# Nanobody variants against an Archaeoglobi DUF2551 domain-containing protein

The target was a DUF2551 domain-containing protein from Archaeoglobi.

Target sequence: MNREVEVRIRKYLERDKKGIRRELLKTLLDDRKFTTEEIHKILIEKGYSINPRGVSAMVGLICARLGVLKTELGEKNKYYLKKEYAELVRKIIEEFEK

Starting nanobody, numbered sequentially along the chain: EVQLVESGGGLVQPGGSLTLSCAASGFTYSFGPMAWYRQAPGKKRELVAYITYSGNTYYMDSVKGRFTISRDNAKNSVYLQMNSLRAEDTAVYYCAKARTFSTRPSDIRFDYWGQGTLVTVSS

A model of the two together, with the target as the first chain:
Amino acid sequence: MNREVEVRIRKYLERDKKGIRRELLKTLLDDRKFTTEEIHKILIEKGYSINPRGVSAMVGLICARLGVLKTELGEKNKYYLKKEYAELVRKIIEEFEK
Amino acid sequence: EVQLVESGGGLVQPGGSLTLSCAASGFTYSFGPMAWYRQAPGKKRELVAYITYSGNTYYMDSVKGRFTISRDNAKNSVYLQMNSLRAEDTAVYYCAKARTFSTRPSDIRFDYWGQGTLVTVSS
Repeated sequence: MNREVEVRIRKYLERDKKGIRRELLKTLLDDRKFTTEEIHKILIEKGYSINPRGVSAMVGLICARLGVLKTELGEKNKYYLKKEYAELVRKIIEEFEK
Repeated sequence: EVQLVESGGGLVQPGGSLTLSCAASGFTYSFGPMAWYRQAPGKKRELVAYITYSGNTYYMDSVKGRFTISRDNAKNSVYLQMNSLRAEDTAVYYCAKARTFSTRPSDIRFDYWGQGTLVTVSS
């Protein structure tokens, strides 16, 4: 497992005061692929105050900063974790949920 | 499109054995817990066993020592080995899969269900 990616994921979550970053990664760990609109609806249902542009910005930063997302191109792009990093993300999320 | 497909049900004599299989497809990962439920005619559906991605298991009391749940994470499959079958094990057996994370540790919710496979234990 790439140690540099692990450090980036942990730092990303350590800065997560409201838990929204953790919830976004938990959503991406579900057994499907998501559009940003779907992610937004899930976060609103969980009680977070964020607009769709905020969700798009978060997804973009995860792509650029963590390097753990893959995009499935289509009429609306769908996002999911790269398979080689999904187990690492799952384990780190479990640690932060304790 | 996600799908759970059970197989391996059938007619068996008391004391016999069956292996149930459940193949999951269309899931991006295979992290969530997987389970077997059963429902006999006129009775409530009940949890028989579950297994987490890490291999931790639970069994209802009446099947402990007779049934074994296992999973193959690479094939997205879960199995139920049923030994020493009894008439009261007669039911439709359903495969179920949960999301990767539950809201609470004690509250595993199974959101995905197969169509079921019938197990009949009869003389």

All structures and binding effects here came from computation rather than measurement.

## 1. p.Tyr53Met/p.Arg99Lys

Combining p.Tyr53Met in CDR2 with p.Arg99Lys in CDR3 was computed to be unfavorable. In the starting nanobody, Arg99 formed a salt bridge with target Asp30, while binder Tyr53 only grazed target Glu87 and Arg90. The variant could not be placed reliably on the target, and neither edit could be blamed alone. The starting sequence remained the working design.

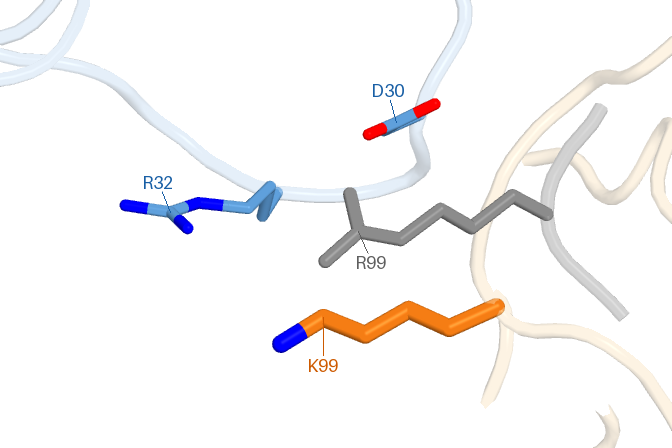
The p.Arg99Lys edit, with the old side chain in gray, the new one in orange, and target Asp30 and Arg32 in blue. These views use one predicted model apiece and draw its polar contacts as dashes; the discussion ignores those that don't recur across predictions.

## 2. p.Tyr29Arg/p.Phe31Asp

The CDR1 pair p.Tyr29Arg/p.Phe31Asp was computed to be unfavorable. Both original rings lay against target Leu29 and Ala86, and binder Tyr29 also hydrogen-bonded to the backbone of target Leu28 and Leu81. No dependable pose emerged for the variant. Charged groups are costly to strip of water, so they probably suited this partly nonpolar patch poorly.

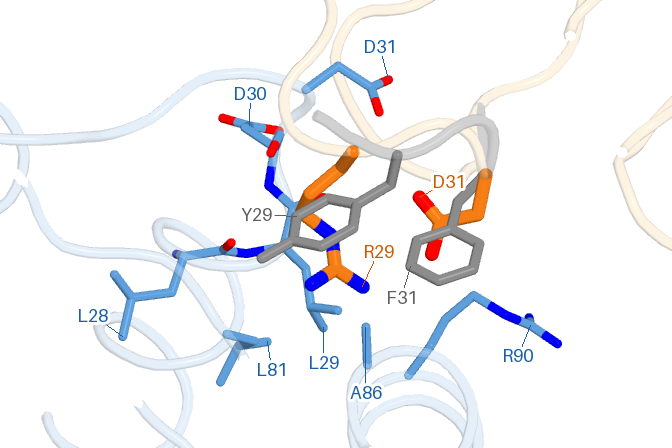
The p.Tyr29Arg/p.Phe31Asp variant laid onto the earlier pose, with target Leu28, Leu29, Leu81, Ala86 and Arg90.

## 3. p.Phe27Lys/p.Phe101Gln

Replacing two rings through p.Phe27Lys/p.Phe101Gln was computed to be unfavorable. Phe27 in CDR1 had rested on target Asp31, and Phe101 in CDR3 on target Lys26, Leu29 and Ile93, all in helices. The variant's placement was uncertain. Lost hydrophobic packing was a plausible cause, at either position or both.

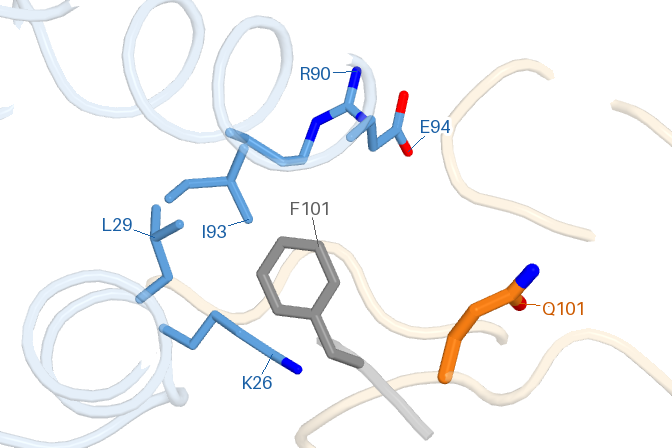
The p.Phe101Gln edit laid onto the earlier pose, among target Lys26, Leu29, Arg90, Ile93 and Glu94.

## 4. p.Pro105Arg

In CDR3, p.Pro105Arg was computed to be favorable and entered the working design. Neither side chain made lasting contact with the target, and the changes lay elsewhere. Binder Tyr53 gained a hydrogen bond to target Glu87 and packing against target Arg90, while binder Ser54 gained a hydrogen bond to target Glu94. Binder Thr28 and Tyr29 gave up some contacts with target Asp31. Removing proline's backbone constraint may have let the nanobody settle differently.

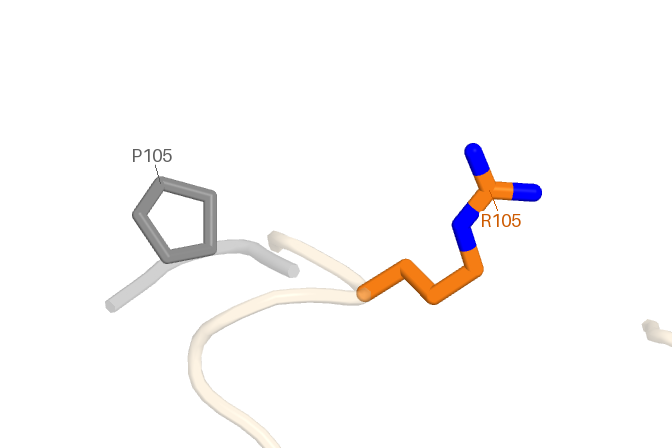
The p.Pro105Arg edit, with the old binder laid onto the new pose and no target residue near enough to draw.

## 5. p.Phe27Ser/p.Phe101Tyr

Together, p.Phe27Ser/p.Phe101Tyr were computed to be strongly unfavorable. In the working design, Phe101 sat against target Lys26, Leu29, Arg90 and Glu94, its backbone hydrogen-bonded to target Asp30. Binder Phe27 only brushed target Asp31. The variant had no reliable pose, and the cost of adding a hydroxyl to one ring could not be separated from that of removing the other ring.

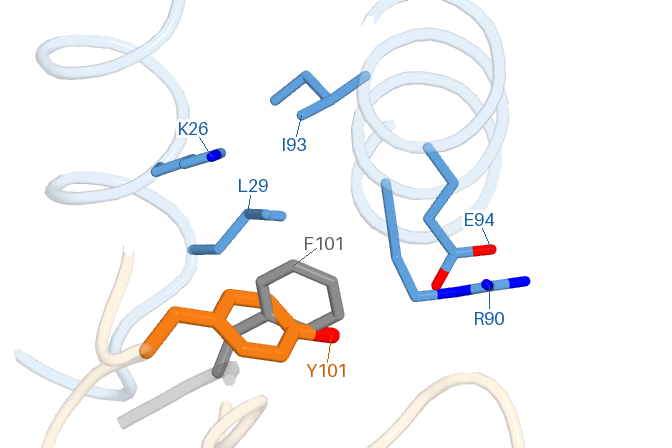
The p.Phe101Tyr edit beside target Lys26, Leu29, Arg90, Ile93 and Glu94.

## 6. p.Tyr29Ile

On its own, p.Tyr29Ile was computed to be strongly unfavorable. Binder Tyr29 had packed against target Leu29, Leu81 and Ala86 and hydrogen-bonded to the backbone of target Leu28. Isoleucine gave no convincing complex. Hydrophobicity alone was apparently insufficient, perhaps because a branched side chain offers neither a flat face nor a hydrogen-bond donor.

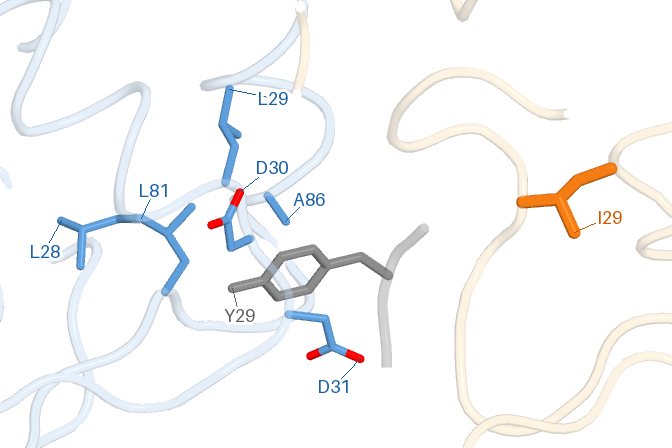
The p.Tyr29Ile variant laid onto the earlier pose, near target Leu28, Leu29, Leu81 and Ala86.

## 7. p.Thr100Asn/p.Phe101Trp

The adjacent CDR3 edits p.Thr100Asn/p.Phe101Trp were computed to be unfavorable. Binder Asn100 scarcely reached target Asp30, where threonine had packed, although binder Arg99 now leaned on that aspartate. Binder Trp101 kept contact with target Lys26, Leu29 and Glu94, exchanged target Arg90 for Ile93, and lost the backbone hydrogen bond to target Asp30. The pair may have seated the loop less well.

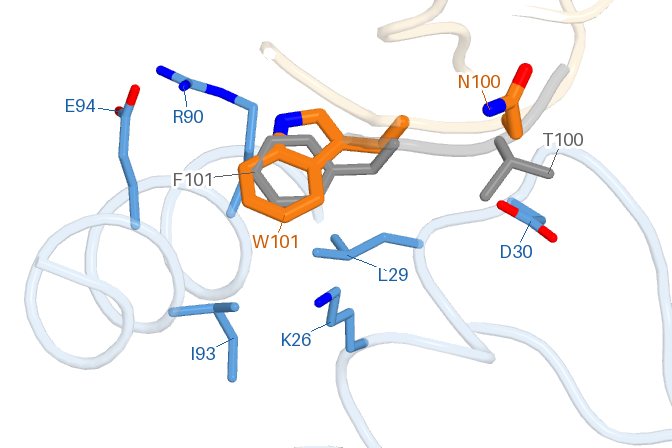
The p.Thr100Asn/p.Phe101Trp edits with target Lys26, Leu29, Asp30, Arg90, Ile93 and Glu94.

## 8. p.Phe27Asn

The effect of p.Phe27Asn was computed to be strongly unfavorable. Binder Phe27 had only a glancing contact with target Asp31, yet the variant could not be positioned with confidence. The contacts did not explain so large an effect. The ring may instead have supported the shape of CDR1.

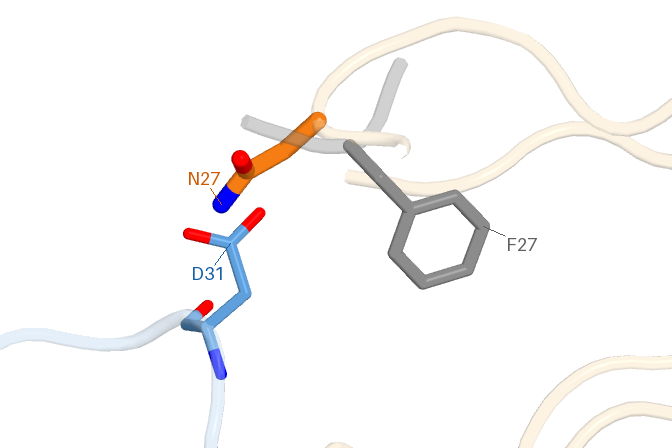
The p.Phe27Asn variant laid onto the earlier pose, beside target Asp31.

## 9. p.Thr28Leu

In CDR1, p.Thr28Leu was computed to be favorable, and it joined Arg105 in the working design. Leucine preserved the backbone hydrogen bond to target Asp31 and added packing against target Arg32, Lys33 and Tyr80. Its larger nonpolar side chain probably suited the tyrosine ring and the hydrocarbon stems of the basic residues. Binder Tyr29 and Tyr112 also gained hydrogen bonds to target Asp31, though Tyr29 lost its contacts with target Leu28 and Leu29.

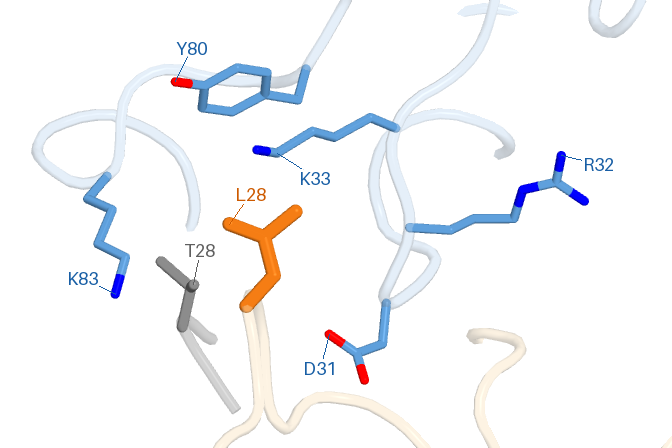
The p.Thr28Leu edit among target Asp31, Arg32, Lys33 and Tyr80.

## 10. p.Tyr29Ala

Trimming the side chain with p.Tyr29Ala was computed to be strongly unfavorable. Binder Tyr29 had lain against target Leu81 and Ala86 and hydrogen-bonded to the Leu81 backbone. The variant yielded no trustworthy pose, presumably because a methyl group could neither fill that space nor supply that bond.

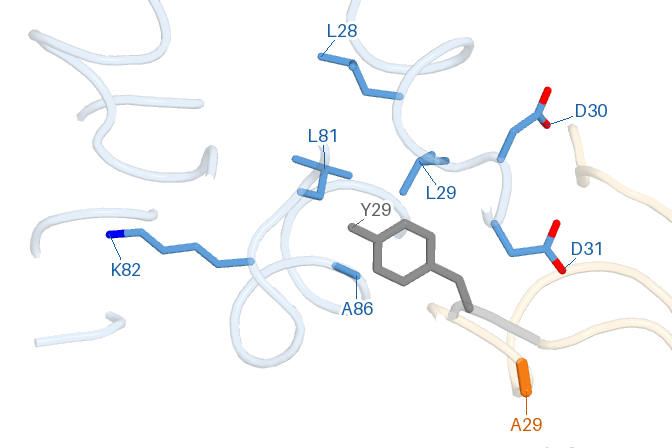
The p.Tyr29Ala edit with target Leu29, Asp31, Leu81 and Ala86.

## 11. p.Phe31Glu

Introducing an acid through p.Phe31Glu was computed to be unfavorable. Binder Phe31 had covered target Leu29, Ala86, Glu87 and Arg90. Glutamate instead formed a salt bridge with target Lys83, and the nanobody shifted. CDR1 contacts with target Asp31 rearranged, and binder Tyr29 stopped packing against target Leu81. The new charge pair apparently did not repay the lost packing.

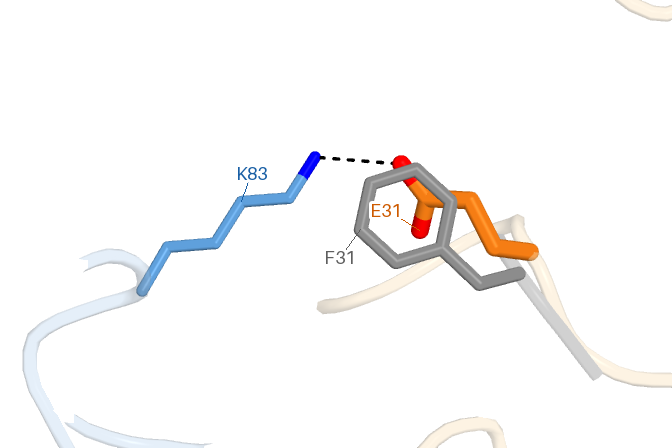
The p.Phe31Glu edit and target Lys83, with the old binder laid onto the new pose.

## 12. p.Tyr29Trp

Enlarging the ring with p.Tyr29Trp was computed to be unfavorable. Tryptophan contacted target Leu29, Leu81, Lys83 and Ala86, and its backbone still bonded to target Asp31. However, the side-chain hydrogen bond to the backbone of target Leu81 was gone. This suggested that a well-placed donor mattered more here than extra surface.

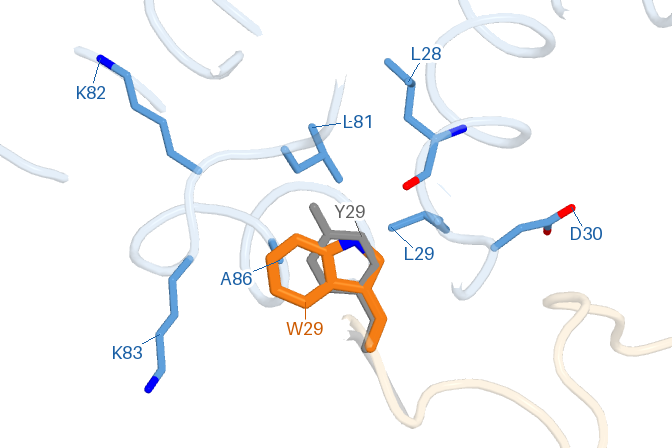
The p.Tyr29Trp edit among target Leu29, Leu81, Lys83 and Ala86.

## 13. p.Leu28Arg

Adding a positive charge through p.Leu28Arg was computed to be unfavorable. Arginine made a salt bridge with target Asp31 and still touched target Tyr80, but lost leucine's packing against target Arg32 and Lys33. Binder Tyr29 switched its hydrogen bond from the backbone of target Leu81 to that of target Leu28. Binder Arg99 and Phe101 also lost backbone hydrogen bonds to target Asp31 and Asp30, respectively. These losses likely outweighed the salt bridge.

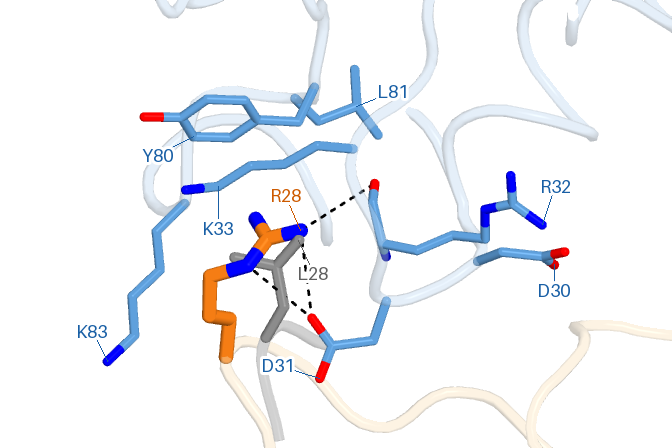
The p.Leu28Arg edit with target Asp31, Arg32, Lys33 and Tyr80.

## 14. p.Tyr112His

In CDR3, p.Tyr112His was computed to be roughly neutral, and the working design kept tyrosine. Histidine lost the hydrogen bond to target Asp31 and found no steady partner. Possibly in compensation, the backbone of binder Ser30 bonded to that aspartate, and binder Tyr29 gained packing against target Leu29 and Asp30.

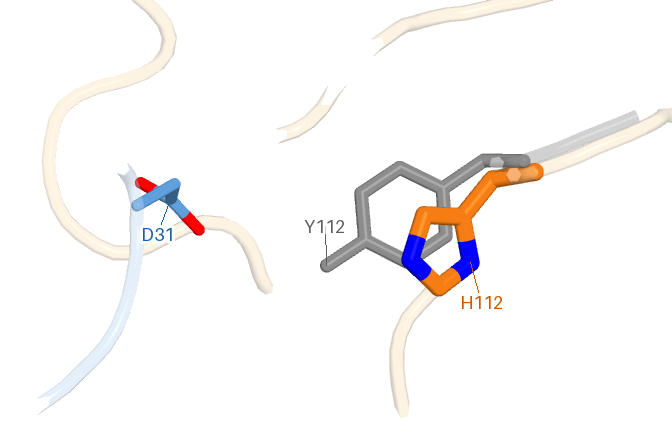
The p.Tyr112His edit beside target Asp31.

## 15. p.Gly32Leu/p.Arg99Lys

The combination p.Gly32Leu/p.Arg99Lys was computed to be favorable, and both edits were carried forward. Leu32 in CDR1 packed against target Asp31, where glycine had made no stable contact. Lys99 in CDR3 retained the backbone-to-backbone hydrogen bond with target Asp31 and the packing against target Asp31 and Arg32, without arginine's close approach to the positive charge of Arg32.

Binder Leu28 and Tyr29 gained packing, while CDR2 lost contacts with target Arg90 and Glu94. Added packing, reduced repulsion or both could have accounted for the result, since neither edit was tried alone.

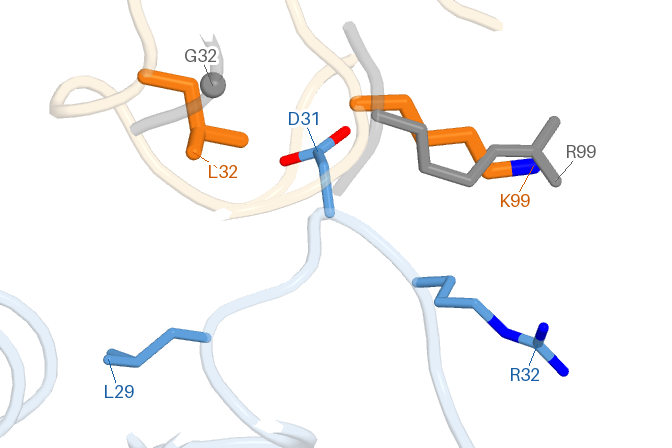
The p.Gly32Leu/p.Arg99Lys edits with target Leu29, Asp31 and Arg32.

## 16. p.Thr100His

The CDR3 edit p.Thr100His was computed to make little difference and was not kept. Histidine lay against target Asp30 as threonine had, and added a hydrogen bond to it. That bond may have done little more than replace bonds to water.

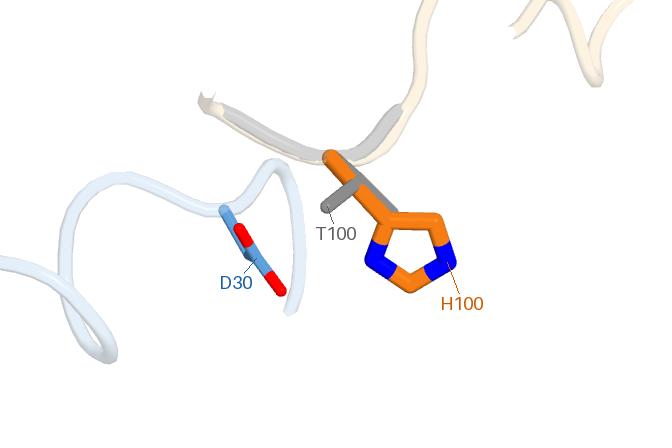
The p.Thr100His edit beside target Asp30.

## 17. p.Leu28Asp

Placing an acid in CDR1 with p.Leu28Asp was computed to be strongly unfavorable. Binder Leu28 had nestled against target Asp31, Arg32, Lys33 and Tyr80, whereas the variant had no well-defined pose. Despite the basic residues nearby, aspartate probably offered too little nonpolar surface and may have been repelled by target Asp31.

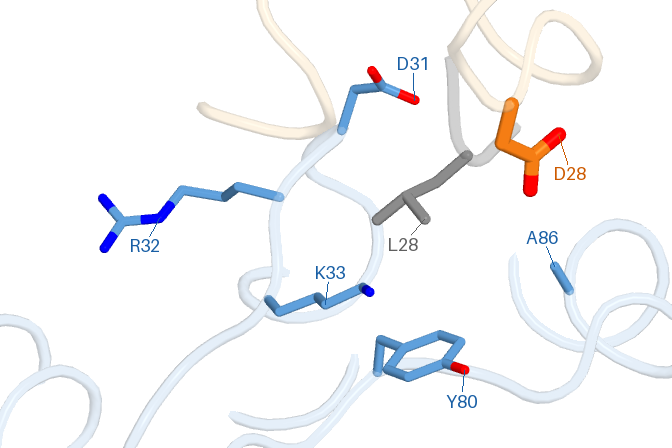
The p.Leu28Asp variant laid onto the earlier pose, with target Asp31, Arg32, Lys33 and Tyr80.

## 18. p.Tyr29His

Exchanging rings through p.Tyr29His was computed to be about neutral, so tyrosine stayed. Histidine kept the packing against target Leu29 and Leu81 and the backbone hydrogen bond to target Asp31, though it no longer reached target Ala86. Its side chain bonded to the backbone of target Leu28 and Asp30 in place of Leu81. A smaller ring seemed adequate when it could still hydrogen-bond to the target's backbone.

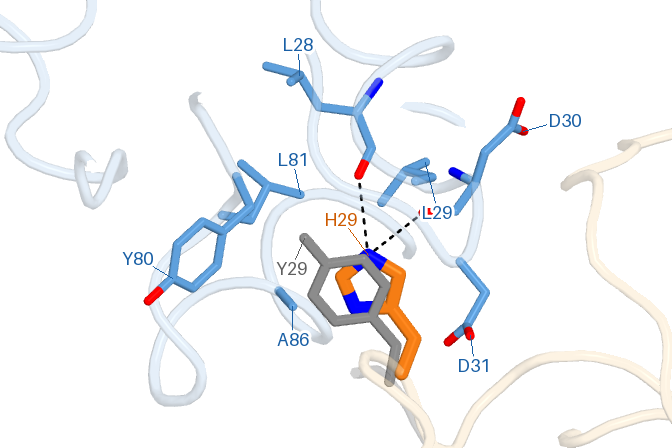
The p.Tyr29His edit among target Leu28, Leu29, Asp30, Asp31 and Leu81.

## The final design

The best design was variant 15, carrying p.Thr28Leu/p.Gly32Leu/p.Arg99Lys/p.Pro105Arg. Relative to the start, these edits together were computed to be strongly favorable, and the interface was predicted with confidence.

Final sequence: EVQLVESGGGLVQPGGSLTLSCAASGFLYSFLPMAWYRQAPGKKRELVAYITYSGNTYYMDSVKGRFTISRDNAKNSVYLQMNSLRAEDTAVYYCAKAKTFSTRRSDIRFDYWGQGTLVTVSS

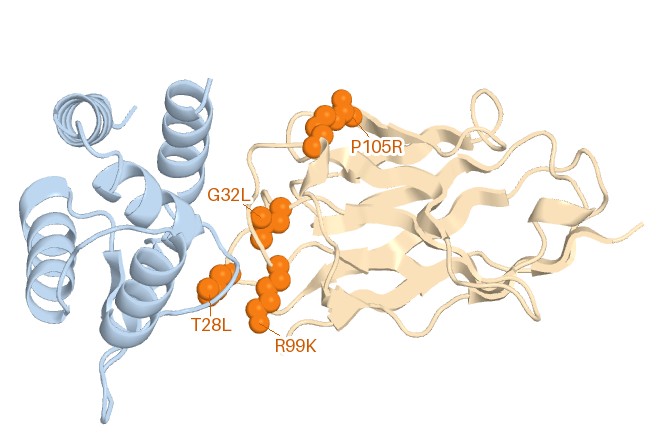
The whole final complex, with the target in pale blue, the binder in pale orange, and side chains that differ from the start as orange spheres.

## What the predictions favored

The modelled interface centered on the target loop from Asp30 to Lys33 and the neighboring helices. Target Asp31 was the hub, held by the backbones of binder Leu28, Tyr29 and Lys99 and by the side chains of binder Leu32 and the replaceable Tyr112.

In CDR1, the predictions favored nonpolar leucine at 28, a ring able to hydrogen-bond to the target's backbone at 29 (tyrosine or histidine), and phenylalanine at 31 against the helices. Binder Phe27 mattered despite little contact. In CDR3, they preferred arginine to proline at 105, probably indirectly, and favored Lys99 when paired with CDR1 Leu32. Binder Phe101 supplied further helix packing, although its replacements were only tried alongside other edits.

The predictions argued against a small polar residue at binder position 27, and against alanine, isoleucine or bulky tryptophan at 29. They also disfavored trading nonpolar packing for charge at 28 or 31, even where a salt bridge formed.